The binder covered a mostly helical surface of a DUF982 domain-containing protein from Aquamicrobium, where acidic side chains lay beside aromatic ones, and reached across to the start of the target's chain. Every structure and effect described here came from computer prediction, with nothing measured.

Target sequence: MSTRTFDSPVFVKQSSGLIQEIACLEDALEFLYEWPGERRGPIHATALRACQKAFETDYPLAAARAAFVGFAKSSRILEDITATMPWSHVTSSTAGSARGA

Starting binder, 92 residues: SEERDRIVEESIRKNGESYEEIAREAESPEAAKRTRIIFTLIQVRKIARILGLPYDEIAREVKARLEALEGEFTAEEFISAAIRIVKEVLAQ

The binder's second helix lay along the target, with Ile38, Phe39, Leu41 and Ile42 facing a patch around the target's Leu29, Tyr33 and Phe55. Further along, the binder's Arg45, Lys46 and Arg49 met the target's Asp27, Glu30 and Glu34. The first helix reached the target's Arg40, and the third its Met1. In each round a script made substitutions in the working design, the best binder up to that point.

The first round set N15Y against the working design, and predicted binding favored the working design by a wide margin. Asn15, in the binder's first helix, had only grazed the target's Glu34. With tyrosine there, the binder could not be placed reliably on the target. A bulky ring may have been hard to accommodate, though the original contact offered little explanation.

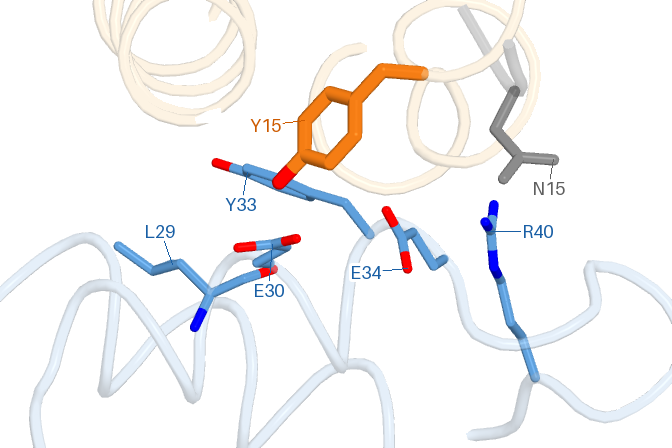
N15Y overlaid on the earlier pose near the target's Tyr33 and Glu34, with the old side chain gray, the new one orange and target residues blue. In every panel, a dashed line is a polar contact in that particular model; some don't hold up in repeat predictions, and the text doesn't count them.

The next round looked at I38K, and the prediction was sharply reduced binding. The binder's Ile38 had rested against the target's Tyr33, Gln52, Phe55 and Glu56, whereas the lysine variant found no dependable pose. Burying a charge beside aromatic rings probably cost more than the nearby glutamate could repay.

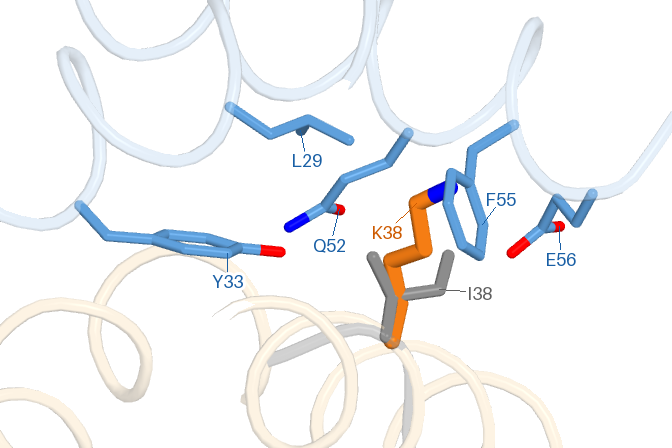
I38K overlaid on the earlier pose, with the target's Tyr33, Gln52, Phe55 and Glu56.

The S18T/D56N variant was compared with the working design, and its predicted binding was judged far worse. In the binder, Ser18 of the first helix had hydrogen-bonded to the target's Arg40, and Asp56 of the third had touched the target's Met1. The variant's placement was uncertain, and this round could not separate the substitutions.

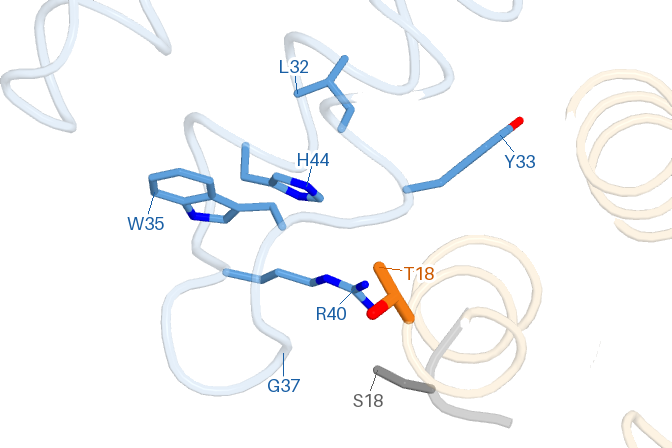
S18T overlaid on the earlier pose, near the target's Tyr33, Trp35 and Arg40.

With D56N alone in place, the binder was predicted to underperform the working design badly. Again no reliable pose emerged, so this substitution was enough to account for the previous result, leaving the effect of S18T unknown. Asparagine keeps aspartate's shape but lacks its charge, which suggested that the charge mattered near the target's Met1.

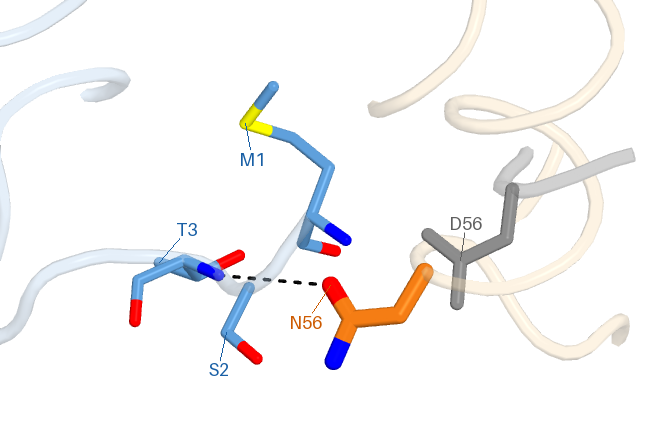
D56N beside the target's Met1, Ser2 and Thr3.

Given N15K, the variant was expected to fall far short of the working design in binding. The lysine formed salt bridges with the target's Glu30 and Glu34, and the binder's Thr35 gained contact with the target's Tyr33. However, the binder's Arg45 lost its salt bridge to Glu30, its Lys46 lost contact with the same residue, and its Phe39 left Tyr33. The new charge may have competed for partners already in use. As with tyrosine, a longer side chain seemed to fit poorly here.

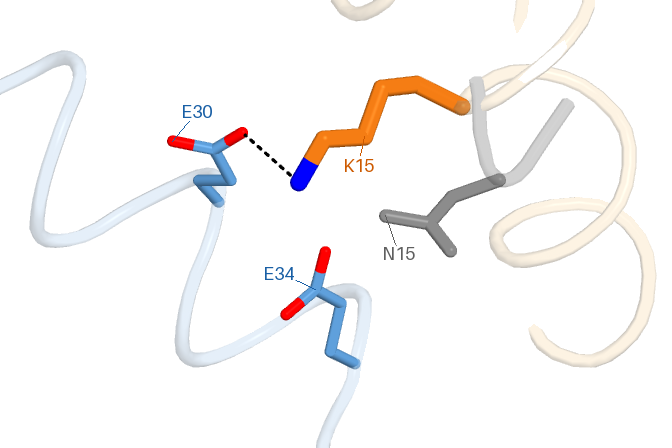
N15K with the target's Glu30 and Glu34, the old binder overlaid on the new pose.

Under A31E/L41I, the interface was predicted to become stronger, and this variant became the working design. Binder position 31, in the second helix, had no consistent target contact as either residue. Leu41 had leaned on the target's Phe55, while Ile41 only brushed Phe55 and Met1, and the binder's Ile22 lost contact with the target's Arg40. These contacts did not explain the gain, and the round could not assign it to either substitution.

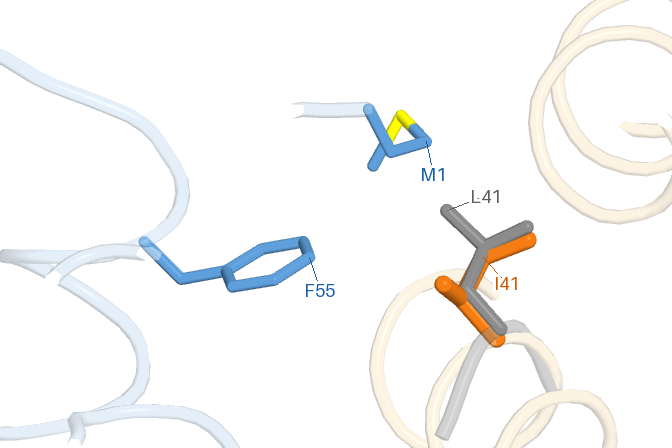
L41I beside the target's Met1 and Phe55.

For I42Y versus the working design, the predicted advantage lay overwhelmingly with the working design. The binder's Ile42 had nestled among the target's Glu26, Leu29, Glu30 and Tyr33, at the center of the interface. The tyrosine variant had no trustworthy pose, probably because this enclosed site suited a compact hydrocarbon side chain better than a large ring with a polar tip.

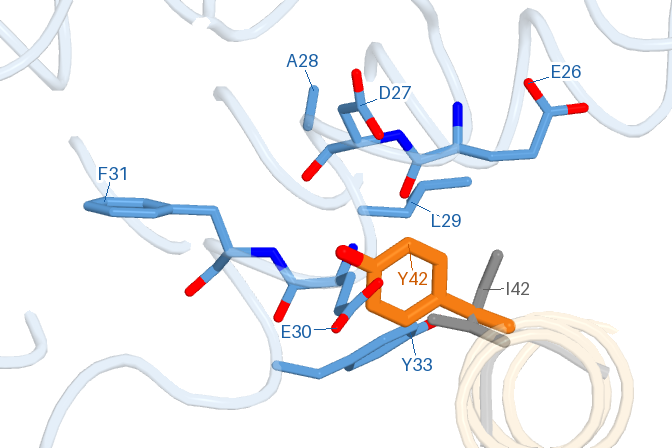
I42Y overlaid on the earlier pose, among the target's Glu26, Leu29, Glu30 and Tyr33.

T35E came next, was predicted to enhance binding, and was carried forward. The binder's Thr35, hydrogen-bonded to the target's Gln52 at the start, by now only skimmed Gln52 and Tyr33, and glutamate did the same. The binder's Ser18 and Ile22 lost their respective contacts with the target's Arg40 and Leu48. No new contact accounted for the gain, although glutamate generally suits a helix better than threonine and may have steadied this one.

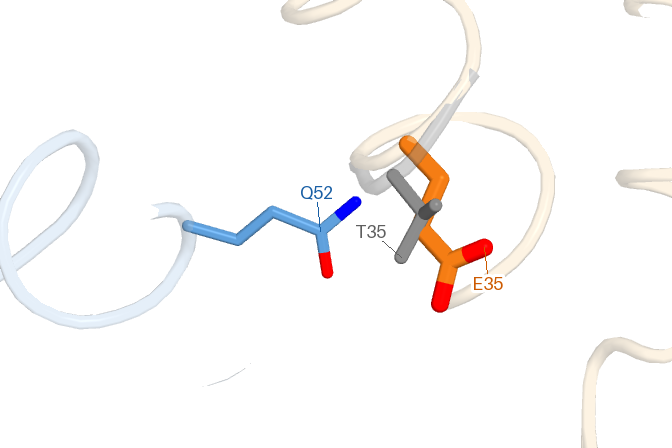
T35E beside the target's Gln52.

The I41L variant was weighed against the working design, and its modelled binding was judged worse. Both side chains now lay against the target's Phe55, and the variant even added a salt bridge from the binder's Lys46 to the target's Glu30, so the contacts did not explain the loss. The reversal did isolate position 41, suggesting that isoleucine had contributed to the gain from A31E/L41I. Ile41 stayed.

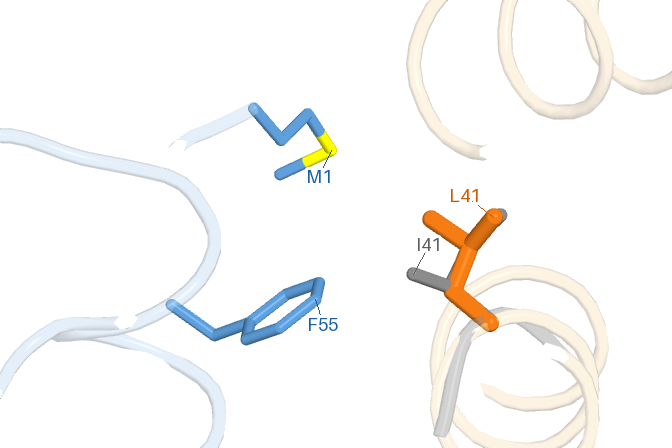
I41L near the target's Met1 and Phe55, the old binder overlaid on the new pose.

With R34S in place, the binder was predicted to outperform the working design, and it took over that role. Arg34, in the binder's second helix, had lain against the target's Glu56 and formed a salt bridge with it, while serine hardly reached it. Elsewhere, the binder's Glu35 settled against the target's Gln52, and its Arg45 gained contact with the target's Asp27 and a hydrogen bond to the backbone of Glu26. Removing a long side chain may have let the helix seat better, outweighing the lost bridge.

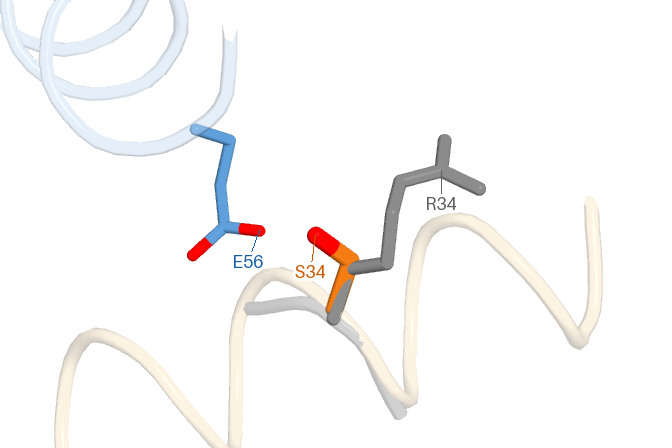
R34S beside the target's Glu56.

Given D56E, the variant was expected to roughly equal the working design in binding. The new glutamate kept aspartate's contact and backbone-to-backbone hydrogen bond with the target's Met1. It also touched the target's Ser2 and hydrogen-bonded to Thr3, including its backbone. These additions brought no clear benefit, but the tie fitted the idea that negative charge mattered more here than exact length. The binder kept Asp56.

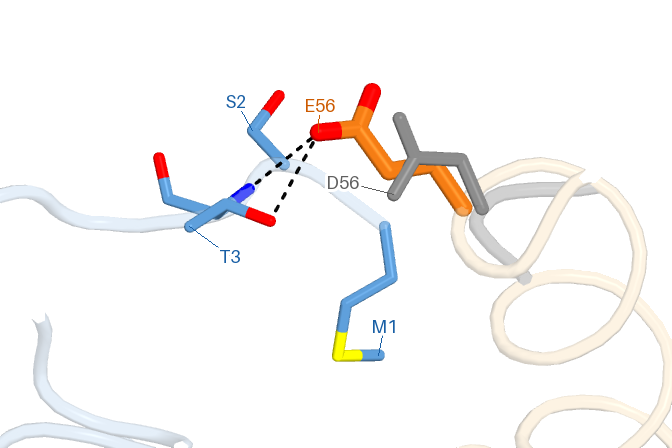
D56E beside the target's Met1, Ser2 and Thr3.

Under R60Q, the predicted interface became neither clearly stronger nor weaker. Both side chains, on the binder's third helix, made only glancing contact with the target's Met1, and the binder's Lys46 lost some of its contact with the target's Glu34. This peripheral position apparently did not need its positive charge. The substitution was not adopted.

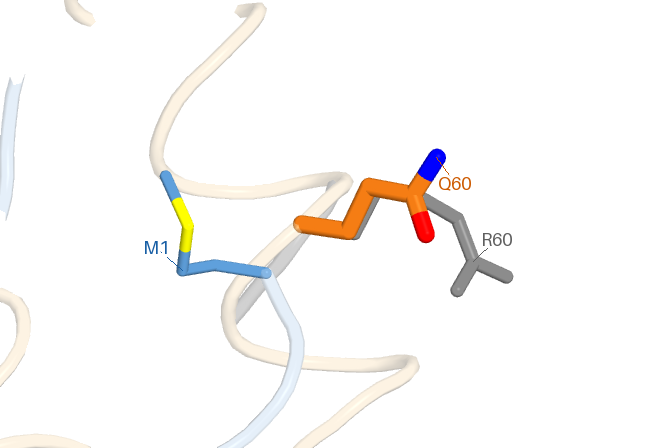
R60Q near the target's Met1.

When I42K was set against the working design, predicted binding strongly favored the working design. The binder lost Ile42's fit among the target's Glu26, Leu29, Glu30 and Tyr33 and could not be positioned with any certainty. The flanking glutamates might seem to invite lysine, but together with the tyrosine result, this suggested a site that needed compact, nonpolar packing.

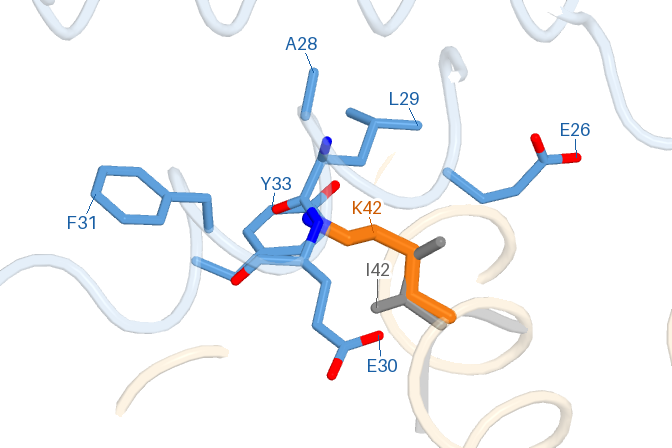
I42K overlaid on the earlier pose, among the target's Glu26, Leu29, Glu30 and Tyr33.

A further round examined R45Q/K46L, and the predicted call was greatly reduced binding. The binder's Arg45 had formed salt bridges with the target's Asp27 and Glu30 and hydrogen-bonded to the backbone of Glu26. Its Lys46 had touched Glu30 and paired with Glu34. No convincing pose remained, probably because this acidic stretch needed positive partners, although neither substitution was tested alone.

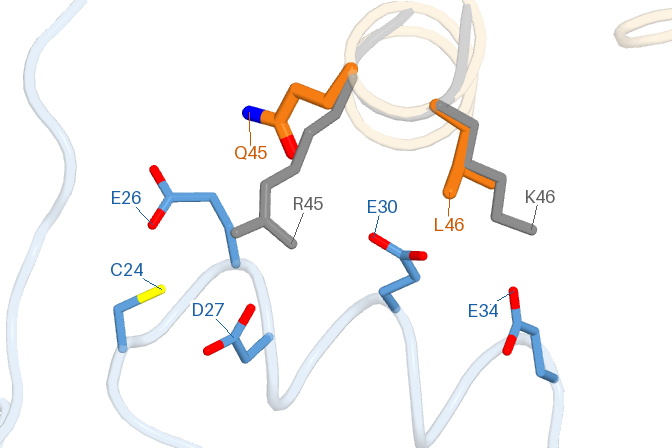
R45Q/K46L overlaid on the earlier pose, facing the target's Glu26, Asp27, Glu30 and Glu34.

The I38S variant was assessed against the working design, and its computed binding was judged much worse. Serine still touched the target's Phe55 and made a hydrogen bond to its Glu56, but gave up isoleucine's packing against Gln52 and Glu56. The binder's Arg45 also lost its hydrogen bond to the backbone of the target's Glu26. As with lysine, a polar side chain seemed a poor replacement for hydrophobic bulk here.

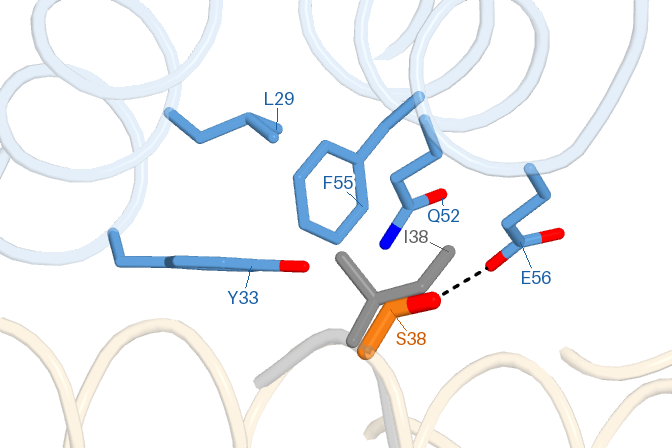
I38S among the target's Tyr33, Gln52, Phe55 and Glu56.

With D56S in place, the binder was predicted to trail the working design by a long way. Serine lost the backbone hydrogen bond with the target's Met1 and scarcely touched it. The binder's Arg45 loosened its hold on the target's Glu26 and Asp27, although its Phe39 gained a backbone hydrogen bond to the target's Tyr33. Both neutral replacements at position 56 had now fared poorly while glutamate was tolerated. Attraction to the target's positively charged amino terminus was a possible reason, though no such salt bridge was seen.

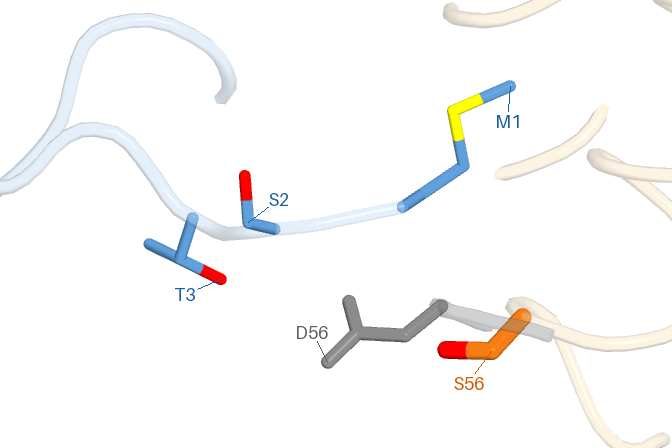
D56S beside the target's Met1, Ser2 and Thr3.

Given S34Y/F39I, the variant was expected to bind far less well than the working design. The binder's Tyr34 pressed against the target's Glu56, and Ile39 kept Phe39's contact with the target's Tyr33, but the pose shifted. The binder's Glu35 and Ile38 left the target's Gln52, and its Ile41 left Phe55. In the first helix, Lys14 met the target's Glu34, while Glu17 hydrogen-bonded to the backbone of the target's Gly37 and approached the like-charged Glu38. Renewed bulk at 34, the loss of the ring at 39, or both could have displaced the binder.

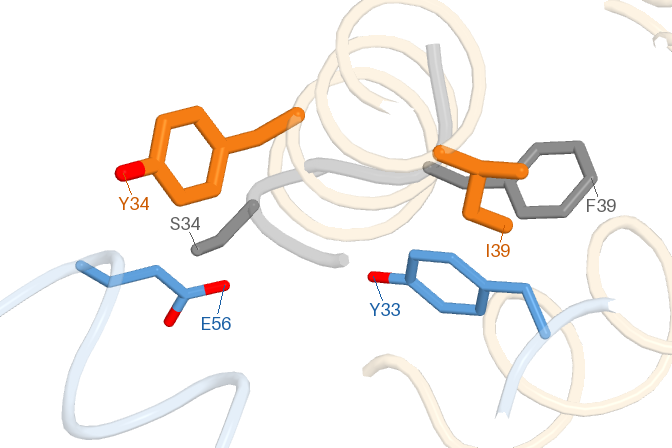
S34Y/F39I with the target's Tyr33 and Glu56.

Under E67D, the interface was predicted to weaken. Glu67, in the binder's third helix, had sat near the like-charged Glu56 of the target, and the shorter aspartate made no lasting contact. The binder gained contacts with the target's Tyr33 and Arg40, but its Arg45 lost the hydrogen bond to the backbone of the target's Glu26, and its Lys46 loosened against Glu34. Aspartate's poorer fit in helices may have outweighed any relief from repulsion.

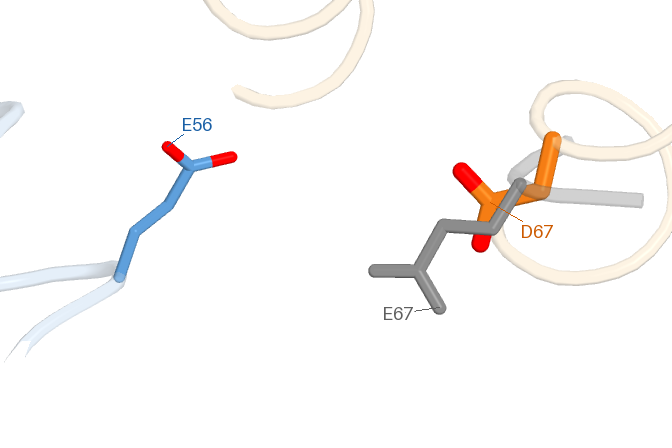
E67D near the target's Glu56.

Between E35Q and the working design, predicted binding was about a tie. Glutamine rested against the target's Gln52 just as glutamate had. The earlier gain over threonine therefore probably reflected length or helix preference more than charge. The binder kept Glu35.

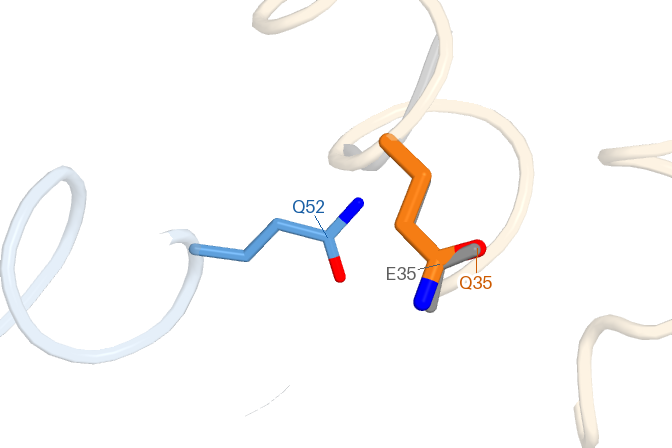
E35Q beside the target's Gln52.

The best design overall carried A31E/R34S/T35E/L41I. It was predicted to bind far better than the starting binder, and its interface was modelled with confidence.

Final sequence: SEERDRIVEESIRKNGESYEEIAREAESPEEAKSERIIFTIIQVRKIARILGLPYDEIAREVKARLEALEGEFTAEEFISAAIRIVKEVLAQ

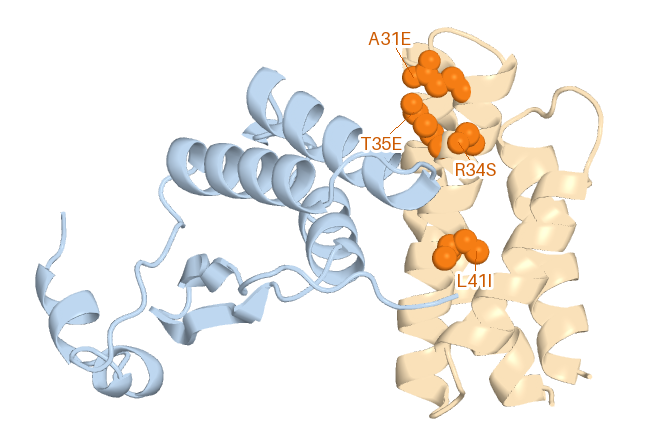
The final complex, with the target pale blue, the binder pale orange and side chains that differ from the start as orange spheres.

Taken together, the predictions favored a helix with a compact hydrophobic center: Ile38 against the target's Phe55, Gln52 and Glu56, Ile42 among its Glu26, Leu29, Glu30 and Tyr33, and isoleucine over leucine at 41. The binder's Phe39 covered the target's Tyr33, though it was never changed alone. Beside this center, they favored keeping positive charge at binder positions 45 and 46, tested only as a pair, to meet the target's Asp27, Glu30 and Glu34, with the untested Arg49 also bridging to Glu30. Near the target's Met1, they favored an acidic residue at binder position 56.

At the binder's edges, the predictions preferred serine to arginine at 34, glutamate or glutamine at 35, and glutamate to aspartate at 67, while 60 accepted arginine or glutamine. They argued against polar or charged side chains at 38 and 42, a large ring at 42, tyrosine or lysine at 15, and neutral residues at 56. Added salt bridges and hydrogen bonds brought no predicted benefit when they came at the expense of the central helix's contacts.